# Reading a nanobody interface through its mutations

The starting design was a 113-residue nanobody set against a largely helical face of holo-[acyl-carrier-protein] synthase from Chlamydia felis. Every structure and binding effect described here was predicted by computation, not measured.

Target sequence: MQMAHIGTDIIEIARIRKAIETHNQRMLNKIFTKKEQEYCLRLTNPYPSFAARFAGKEAVAKALGTGIGKVIGWKDIEILTSPKQPKVHLPPRVYKELGISKVLLSISHSREYATAMAVALV

Starting nanobody: DVQLVESGGGLVQPGGSLRLSCAASESIANIVFLAWYRQGPGEQRELVAVINGSLLTHYADSVKGRFTISRDNAKNMVYLLMSNLRPEDTAVYYCNRIGYTPWGQGTQVTVSS

Predicted structure:
Amino acid sequence: MQMAHIGTDIIEIARIRKAIETHNQRMLNKIFTKKEQEYCLRLTNPYPSFAARFAGKEAVAKALGTGIGKVIGWKDIEILTSPKQPKVHLPPRVYKELGISKVLLSISHSREYATAMAVALV
Amino acid sequence: DVQLVESGGGLVQPGGSLRLSCAASESIANIVFLAWYRQGPGEQRELVAVINGSLLTHYADSVKGRFTISRDNAKNMVYLLMSNLRPEDTAVYYCNRIGYTPWGQGTQVTVSS
């Protein structure tokens, strides 16, 4: 039987927007990769997509059992768009050190909230 | 609040060029997303180009390769360089922060022979 670990997160999109407006481009550069920022720029309103990726990174870190910090930083978790569902890219060391075979992610948002659920398969 | 005032529009022949300017009343250095929009006759306002604080850009498919957005934080200016202009580029052009409700008066661009 394969073991699974679950992480979830929910965030108000307005909180992310306010944080970005307060901390400017430096915050985006600390939290999001260039590829993530390029994708969000394709959207008429980028804030829901940034919020969803923020929640996604939190959910992944929870599923991995580490949180965001010394072991895994914000940009170590890269969430890329694909036609079916988001792809999670992690450094190879994370898979090896934590004994993780795969990470699955689902993200969604409404007008006001973004939410994410991550599953880490051992 | 930062006021953004558009200028540089005019009448130009097809294939011509124009540079639109957007002057900010305050520093734009900490404004992450700045954009140009346009609204043609009988149309809804549409995003044309966006630039972030790291100078990453994105363009609508209809203008890609012909228009260039830039920002000069030292001068508090945003620019739209439009080249190889076509009649369908005729519109009122607006500069704004993404998600910001107050709009300026815009600047009219008319492309006709």
């Amino acid at each position: 039987m394969q073991m699974a670990h679950i992480g979830t997160d929910i965030i108000e999109i307005a909180r992310i927007r306010k944080a970005i407006e307060t901390h400017n481009q430096r915050m985006l550069n600390k939290i999001f990769t260039k590829k993530e920022q390029e994708y969000c720029l394709r959207l008429t309103n980028p804030y829901p997509s940034f919020a969803a990726r923020f929640a996604g990174k939190e959910a992944v870190a929870k599923a991995l059992g580490t949180g965001i910090g010394k072991v895994i930083g914000w940009k170590d978790i890269e969430i890329l768009t694909s036609p079916k569902q988001p792809k999670v890219h992690l450094p190879p060391r994370v898979y090896k050190e934590l004994g993780i075979s795969k990470v699955l992610l689902s993200i969604s948002h409404s007008r006001e909230y973004a939410t994410a659920m991550a599953v880490a398969l051992v | 609040d930062v006021q953004l005032v558009e200028s540089g529009g005019g009448l130009v022949q097809p294939g011509g060029s124009l540079r639109l300017s957007c002057a900010a009343s305050e520093s734009i250095a900490n404004i992450v997303f700045l954009a140009w929009y346009r609204q043609g006759p009988g149309e809804q306002r549409e995003l044309v180009a966006v630039i972030n604080g790291s100078l990453l850009t994105h363009y609508a498919d209809s203008v890609k390769g012909r228009f260039t957005i830039s920002r000069d934080n030292a001068k508090n200016m945003v620019y739209l360089l439009m080249s190889n202009l076509r009649p369908e580029d005729t519109a009122v052009y607006y500069c704004n922060r993404i998600g910001y409700t107050p709009w300026g008066q815009g600047t009219q661009v008319t492309v006709s022979s």

Numbering runs sequentially along each chain rather than following an antibody scheme. In the binder's first loop, CDR1, Phe33 rested among the target's Leu28, Leu41, Pro46, Tyr47 and Phe50. CDR2 lay along the target's Gln25, Asn29 and the helix carrying Gln37 and Leu41, while CDR3 reached its Arg17 and Pro46. Each candidate was made from the reference, the best design up to that point, and compared with it.

## 1. Positions 29, 52, 54 and 55

The first candidate changed alanine 29 to serine, asparagine 52 to threonine, serine 54 to glycine and leucine 55 to glycine. Asn52 had hydrogen-bonded to the target's Gln37 and touched Leu41, and Ser54 had bonded to its Gln25 and Asn29. The other two lacked steady contacts.

The combination was computed to be unfavorable. The bonds to Gln37 and Asn29 disappeared, which may explain the decline, although no mutation was isolated.

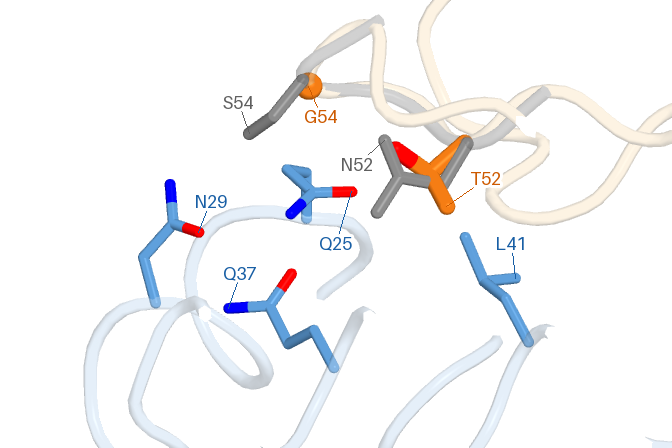
Asparagine 52 to threonine and serine 54 to glycine near the target's Gln25, Asn29, Gln37 and Leu41, with old side chains gray, new ones orange and target residues blue. Each close-up shows one of several predicted models, with close polar atoms joined by dashes; some don't hold up in repeat predictions, and the text doesn't count them.

## 2. Positions 30, 32, 54 and 99

Here asparagine 30 went to aspartate, valine 32 to isoleucine, serine 54 to alanine and glycine 99 to serine. On the target, Asn30 had bonded to Asn24, Val32 had contacted Ile20, Asn24 and Gln25, Ser54 had bonded to Gln25 and Asn29, and Gly99 had made a backbone bond to Arg17.

This candidate was far inferior by the score. No reliable binding arrangement emerged, so the cause could not be traced.

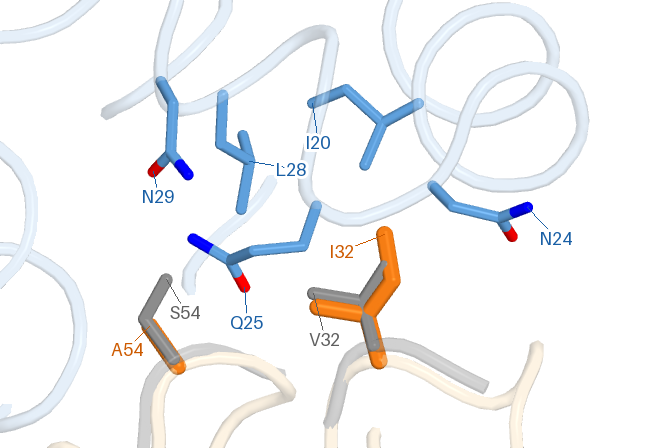
Valine 32 to isoleucine and serine 54 to alanine beside the target's Ile20, Asn24, Gln25, Leu28 and Asn29.

## 3. Position 50

Valine 50, which leaned on the target's Leu41, was changed to serine.

The score was essentially unchanged, and the reference stayed. Ser50 still touched Leu41 and added a hydrogen bond to its backbone, perhaps offsetting the loss of nonpolar surface.

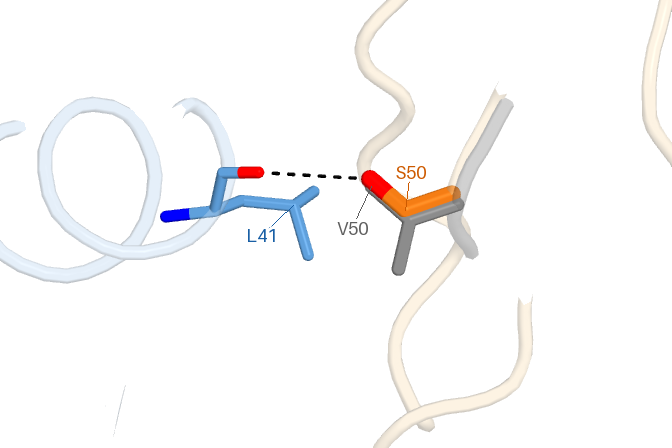
Valine 50 to serine beside the target's Leu41.

## 4. Position 52

The mutation of asparagine 52 to methionine replaced the amide that bonded to the target's Gln37 and lay against Leu41.

It was computed to be strongly unfavorable, and the binder could not be placed with confidence. Methionine is longer and cannot donate a side-chain hydrogen bond, so the site may need something compact and polar.

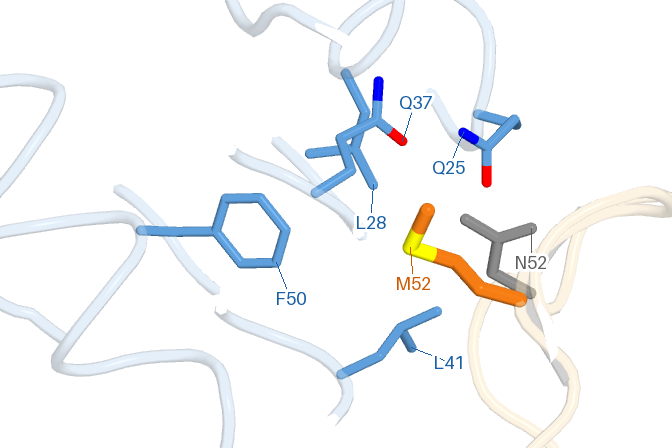
Asparagine 52 to methionine, overlaid on the reference pose, near the target's Gln25, Leu28, Gln37, Leu41 and Phe50.

## 5. Position 99

Next came glycine 99 to aspartate. Glycine had offered only a backbone hydrogen bond to the target's Arg17.

The candidate was superior by the score and became the reference. Asp99 kept that bond, formed a salt bridge with Arg17 and hydrogen-bonded to the target's Asn45, lying against both. A carboxylate plausibly suited these positively charged and polar neighbors.

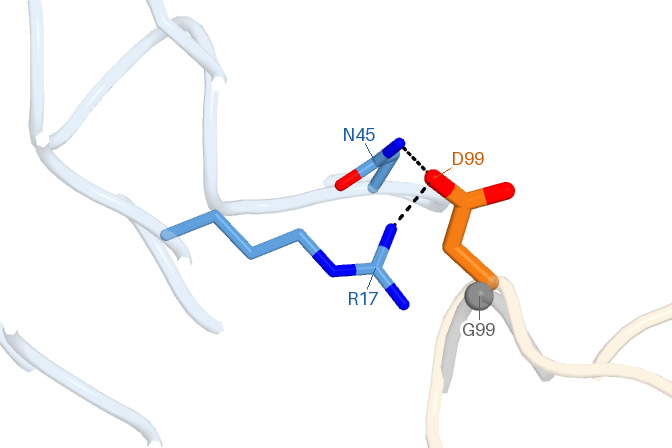
Glycine 99 to aspartate with the target's Arg17 and Asn45.

## 6. Positions 30, 32, 50 and 53

This candidate took asparagine 30 to glutamine, valine 32 to alanine, valine 50 to isoleucine and glycine 53 to phenylalanine. Asn30 and Val32 had engaged the target around Asn24, Val50 had touched its Leu41, and the Gly53 backbone had bonded to its Gln25.

The set was computed to be very unfavorable, with no dependable pose. Crowding by the new aromatic ring was one possible cause among several.

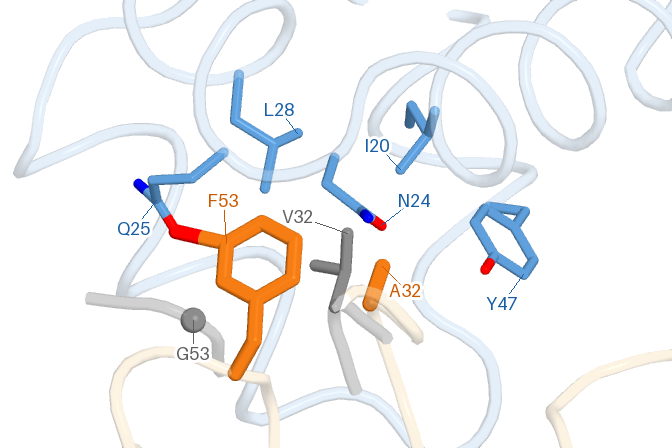
Valine 32 to alanine and glycine 53 to phenylalanine near the target's Ile20, Asn24, Gln25, Leu28 and Tyr47.

## 7. Position 32

Changing valine 32 to threonine swapped a methyl for a hydroxyl against the target's Ile20, Asn24 and Gln25.

By the score, the result was inferior. Thr32 retained only the Ile20 contact, although the binder's Asn52 gained a bond to Gln25. Since the two side chains are similar in shape, valine's nonpolar surface probably mattered.

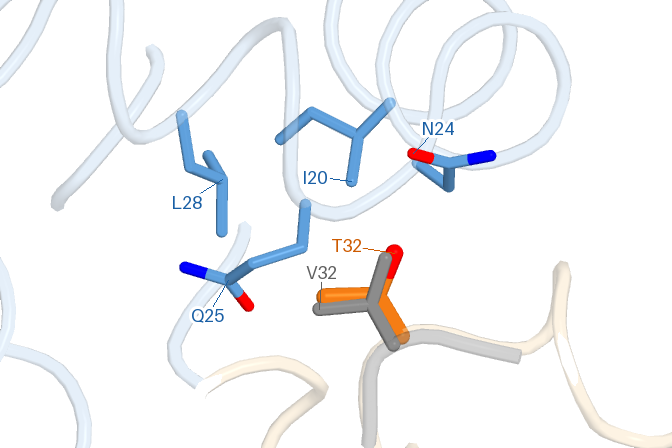
Valine 32 to threonine among the target's Ile20, Asn24, Gln25 and Leu28.

## 8. Positions 52, 54, 56 and 99

The mutations were asparagine 52 to threonine, serine 54 to aspartate, leucine 56 to isoleucine and aspartate 99 to alanine. In this reference, Asn52 touched the target's Leu41, Ser54 bonded to Gln25 and Asn29, Leu56 lay on Lys34 and Glu38, and Asp99 engaged Arg17 and Asn45.

Together they were computed to be unfavorable. Thr52 and Asp54 kept their partners, and Ile56 shifted to the target's Gln37 and Leu41. Ala99 touched Tyr47 but lost the salt bridge and the Asn45 bond, a plausible but unproven source of the decline.

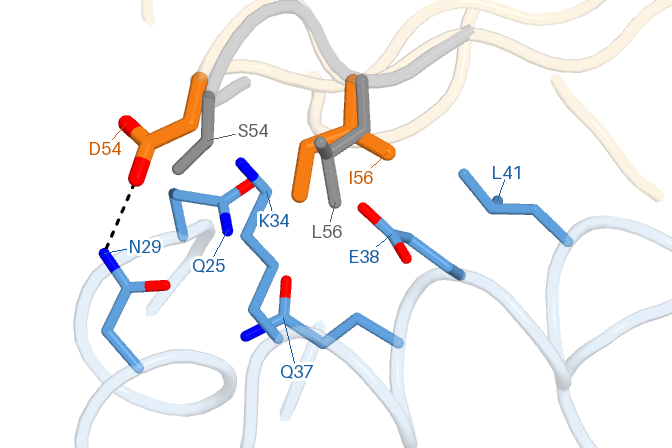
Leucine 56 to isoleucine and serine 54 to aspartate near the target's Gln25, Asn29, Lys34, Gln37, Glu38 and Leu41.

## 9. Positions 54, 56, 57 and 99

This candidate combined serine 54 to glycine, leucine 56 to phenylalanine, threonine 57 to valine and aspartate 99 to asparagine. Ser54, Leu56 and Asp99 had held the contacts just described, while Thr57 only grazed the target's Leu41.

It proved much inferior by the score and gave no trustworthy pose. A hydroxyl and a charge had been removed while bulk was added, and their effects could not be separated.

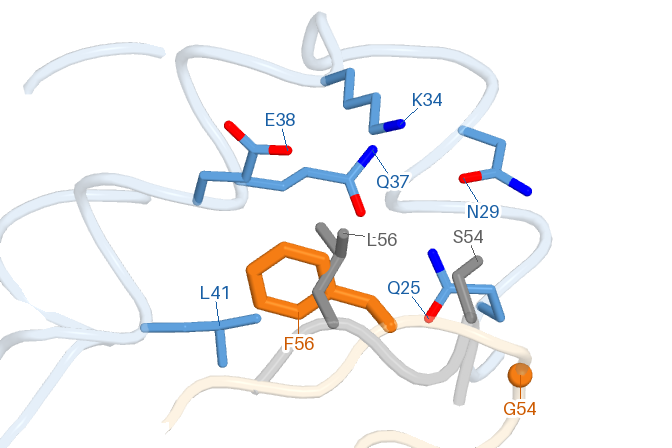
Leucine 56 to phenylalanine and serine 54 to glycine near the target's Gln25, Asn29, Lys34, Gln37, Glu38 and Leu41.

## 10. Position 55

Leucine 55, which had no stable partner on the target, was changed to glutamate.

The mutation was computed to be about neutral and was not kept. Glu55 also made no lasting contact, suggesting that the position lay outside the interface.

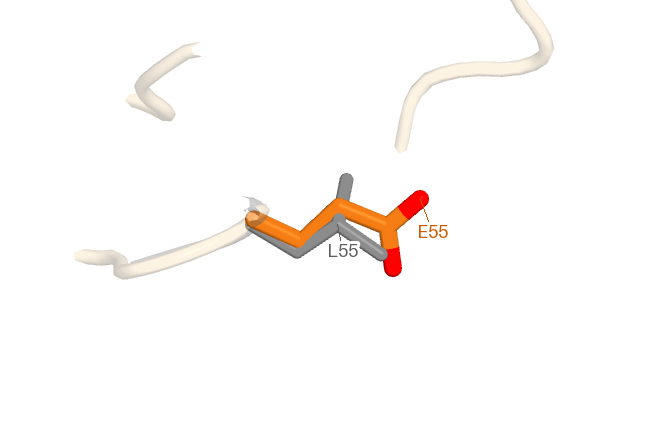
Leucine 55 to glutamate, with no target residue close enough to draw.

## 11. Positions 50, 55, 99 and 101

Here valine 50 went to serine, leucine 55 to glutamate, aspartate 99 to glutamine and threonine 101 to serine. Val50 had touched the target's Leu41, and Asp99 had engaged Arg17 and Asn45. Leu55 and Thr101 had no steady partners.

The candidate was computed to be favorable, and all four mutations entered the reference. Gln99 gave up the salt bridge but kept its backbone bond to Arg17, bonded to the target's Asn45 and Thr44 backbone, and lay against Asn45 and Tyr47. The binder's Tyr100 gained a bond to the target's Glu21. Ser50 still touched Leu41, and the other two made no steady contact. Glutamine's longer reach may have helped, but it was not tested alone.

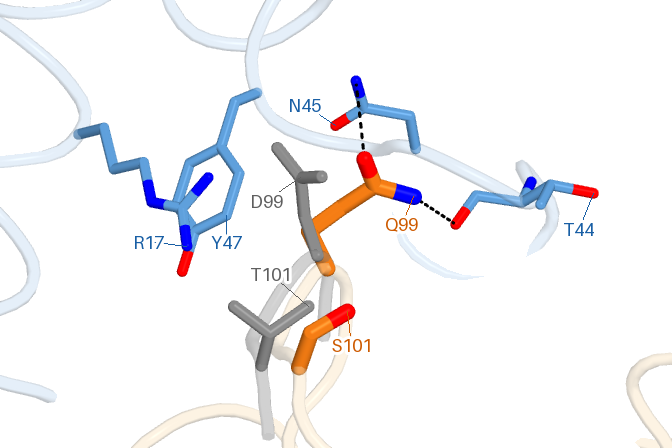
Aspartate 99 to glutamine and threonine 101 to serine near the target's Arg17, Thr44, Asn45 and Tyr47.

## 12. Position 54

The mutation of serine 54 to phenylalanine replaced a small partner of the target's Gln25 and Asn29.

The score marked it as far inferior, and no convincing complex was modelled. The ring could not reproduce the hydroxyl's hydrogen bonding and was probably too large.

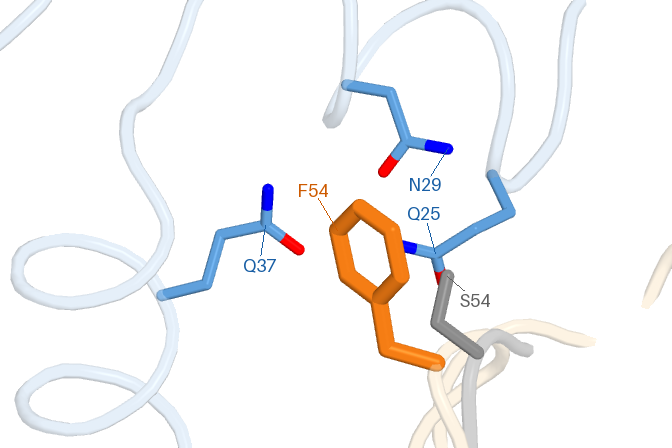
Serine 54 to phenylalanine near the target's Gln25, Asn29 and Gln37.

## 13. Position 52

Asparagine 52, bonded to the target's Gln37 in this reference, was changed to leucine.

The effect was computed to be strongly unfavorable. Leu52 met the target's Leu28 and Leu41, but the Gln37 bond vanished. The binder's Phe33 also lost Leu28, Ser50 lost Leu41, and Ser54 lost its bond to Gln25. The new nonpolar contacts apparently came at the expense of neighboring ones.

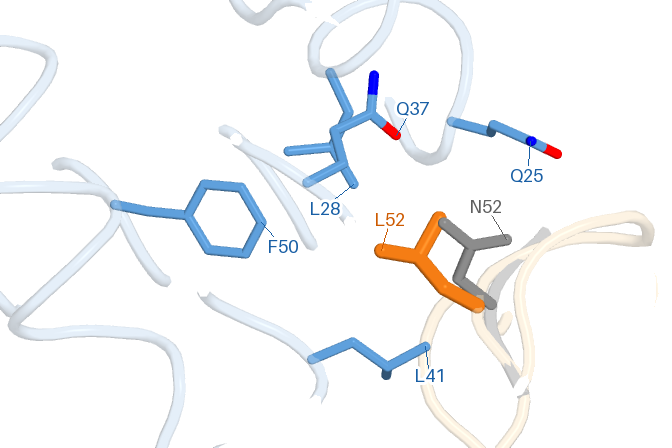
Asparagine 52 to leucine among the target's Gln25, Leu28, Gln37, Leu41 and Phe50.

## 14. Position 99

This candidate changed glutamine 99 to isoleucine, at the residue contacting the target's Arg17, Thr44, Asn45 and Tyr47.

It was inferior by a wide margin in the score. Ile99 kept the backbone bond and rested on Arg17 and Asn45, but the bonds to Thr44 and Asn45 were lost, as was the one from the binder's Tyr100 to Glu21. Nonpolar bulk seemed a poor substitute for hydrogen bonding here.

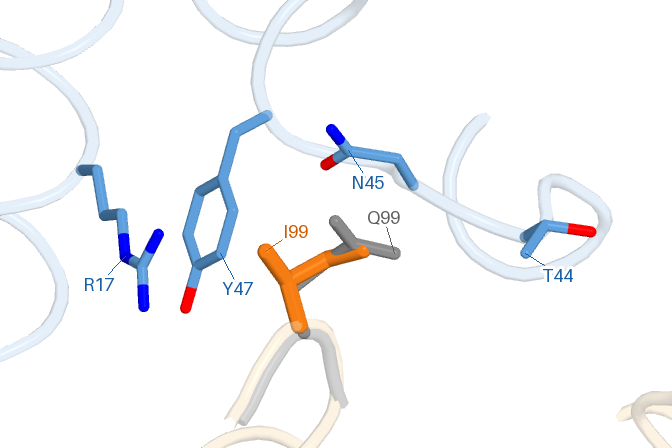
Glutamine 99 to isoleucine with the target's Arg17, Thr44, Asn45 and Tyr47.

## 15. Position 53

Glycine 53, whose backbone bonded to the target's Gln25, was changed to leucine.

This was computed to be highly unfavorable and left the binder's placement uncertain. As with the earlier phenylalanine, there may have been no room for a large side chain, or the loop may have needed glycine's backbone freedom.

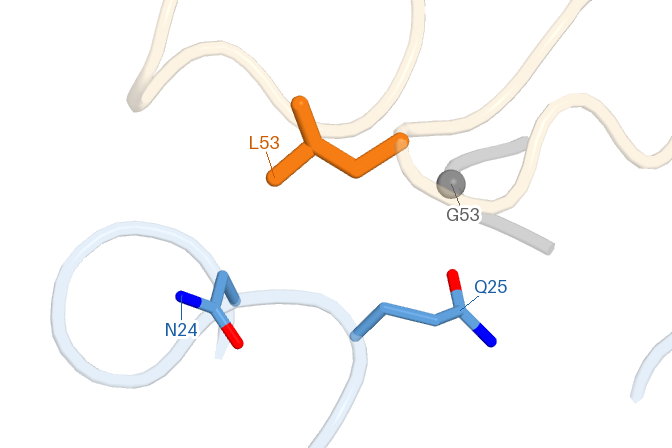
Glycine 53 to leucine beside the target's Asn24 and Gln25.

## 16. Position 100

The mutation of tyrosine 100 to threonine shortened the side chain that bonded to the target's Glu21.

By the score, the candidate was far inferior. Thr100 bonded to the target's Arg17 instead. The binder's Gln99 gained contact with Thr44 but lost its bonds to Arg17 and Asn45 and its contact with Tyr47. Tyrosine probably both reached Glu21 and helped position its neighbor.

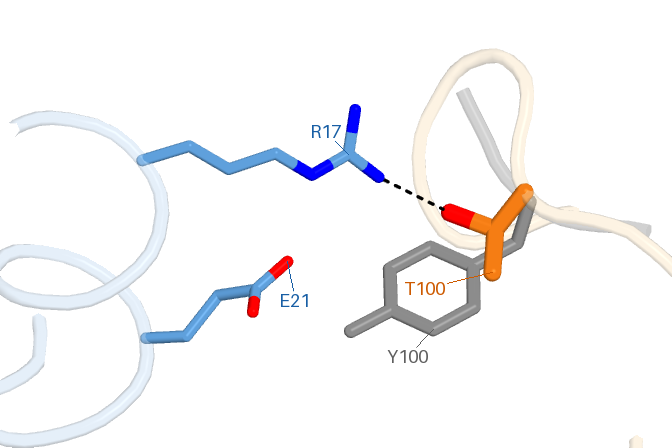
Tyrosine 100 to threonine with the target's Arg17 and Glu21.

## 17. Positions 33, 52, 56 and 99

The mutations were phenylalanine 33 to tyrosine, asparagine 52 to leucine, leucine 56 to asparagine and glutamine 99 to histidine. Phe33 had filled the target's largely nonpolar patch, Asn52 had bonded to Gln37, Leu56 now lay on Gln37, Glu38 and Leu41, and Gln99 had engaged Arg17, Thr44, Asn45 and Tyr47.

The combination was computed to be very unfavorable, with no credible pose. Leu52 had already been costly alone, so little could be inferred about the others.

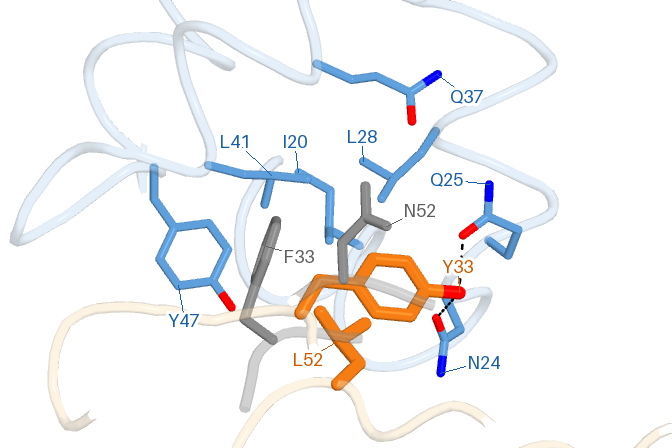
Phenylalanine 33 to tyrosine and asparagine 52 to leucine near the target's Ile20, Asn24, Gln25, Leu28, Gln37, Leu41 and Tyr47.

## 18. Position 57

Threonine 57, which only brushed the target's Leu41, was changed to lysine.

The score hardly moved, and the reference stood. Lys57 was just as marginal a contact, which probably explained why its length and charge were tolerated.

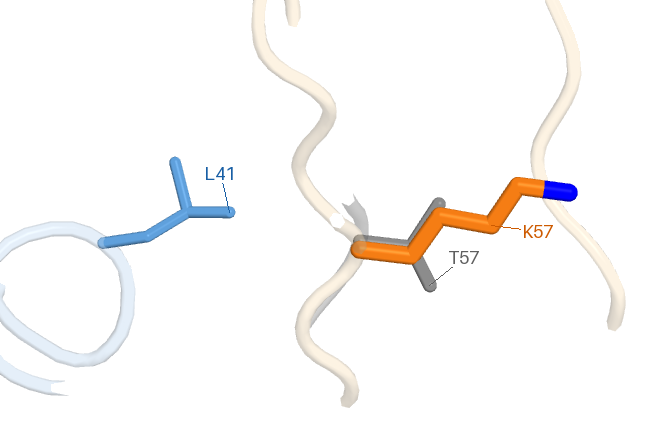
Threonine 57 to lysine near the target's Leu41.

## 19. Position 50

This candidate changed serine 50 to proline, at a residue resting on the target's Leu41.

It was superior by the score and became the reference. Pro50 kept that contact, while the binder's His58 lost its own with Leu41. The contacts did not explain the gain, though proline's ring may have stiffened the backbone usefully.

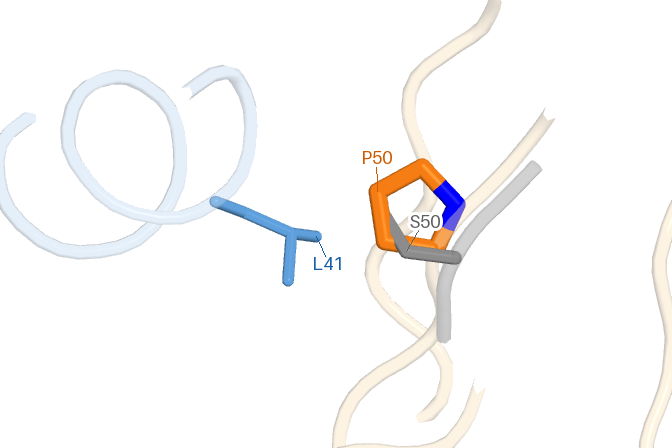
Serine 50 to proline beside the target's Leu41.

## The resulting design and what the target favored

Candidate 19 was the best overall, far superior to the start by the score and with a confidently predicted interface. It carried valine 50 to proline, leucine 55 to glutamate, glycine 99 to glutamine and threonine 101 to serine.

Final nanobody: DVQLVESGGGLVQPGGSLRLSCAASESIANIVFLAWYRQGPGEQRELVAPINGSELTHYADSVKGRFTISRDNAKNMVYLLMSNLRPEDTAVYYCNRIQYSPWGQGTQVTVSS

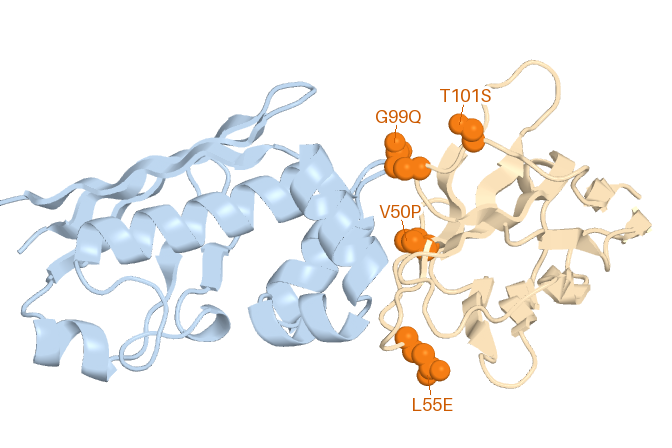
The final complex, with the target pale blue, the binder pale orange and side chains that differ from the start as orange spheres.

The predictions favored a nonpolar center bordered by hydrogen bonds. The binder's Phe33 occupied the patch around the target's Leu28, Leu41 and Phe50, although it was never varied alone. Nonpolar Val32 was preferred beside the target's Ile20, and proline at binder position 50 against Leu41. The binder's Asn30, Leu56, His58 and Ile98 supplied further contacts whose individual worth remained untested.

In CDR2, the predictions favored small or polar residues, with Asn52 facing the target's Gln37, and Gly53 and Ser54 facing its Gln25 and Asn29. In CDR3, they favored a hydrogen-bonding side chain at 99, aspartate or glutamine, toward the target's Arg17 and Asn45, with Tyr100 reaching its Glu21. Binder positions 55 and 57 tolerated charge. The changes to avoid, by these predictions, were large nonpolar side chains at 52, 53, 54 and 99, a polar substitute for Val32, and a short replacement for Tyr100.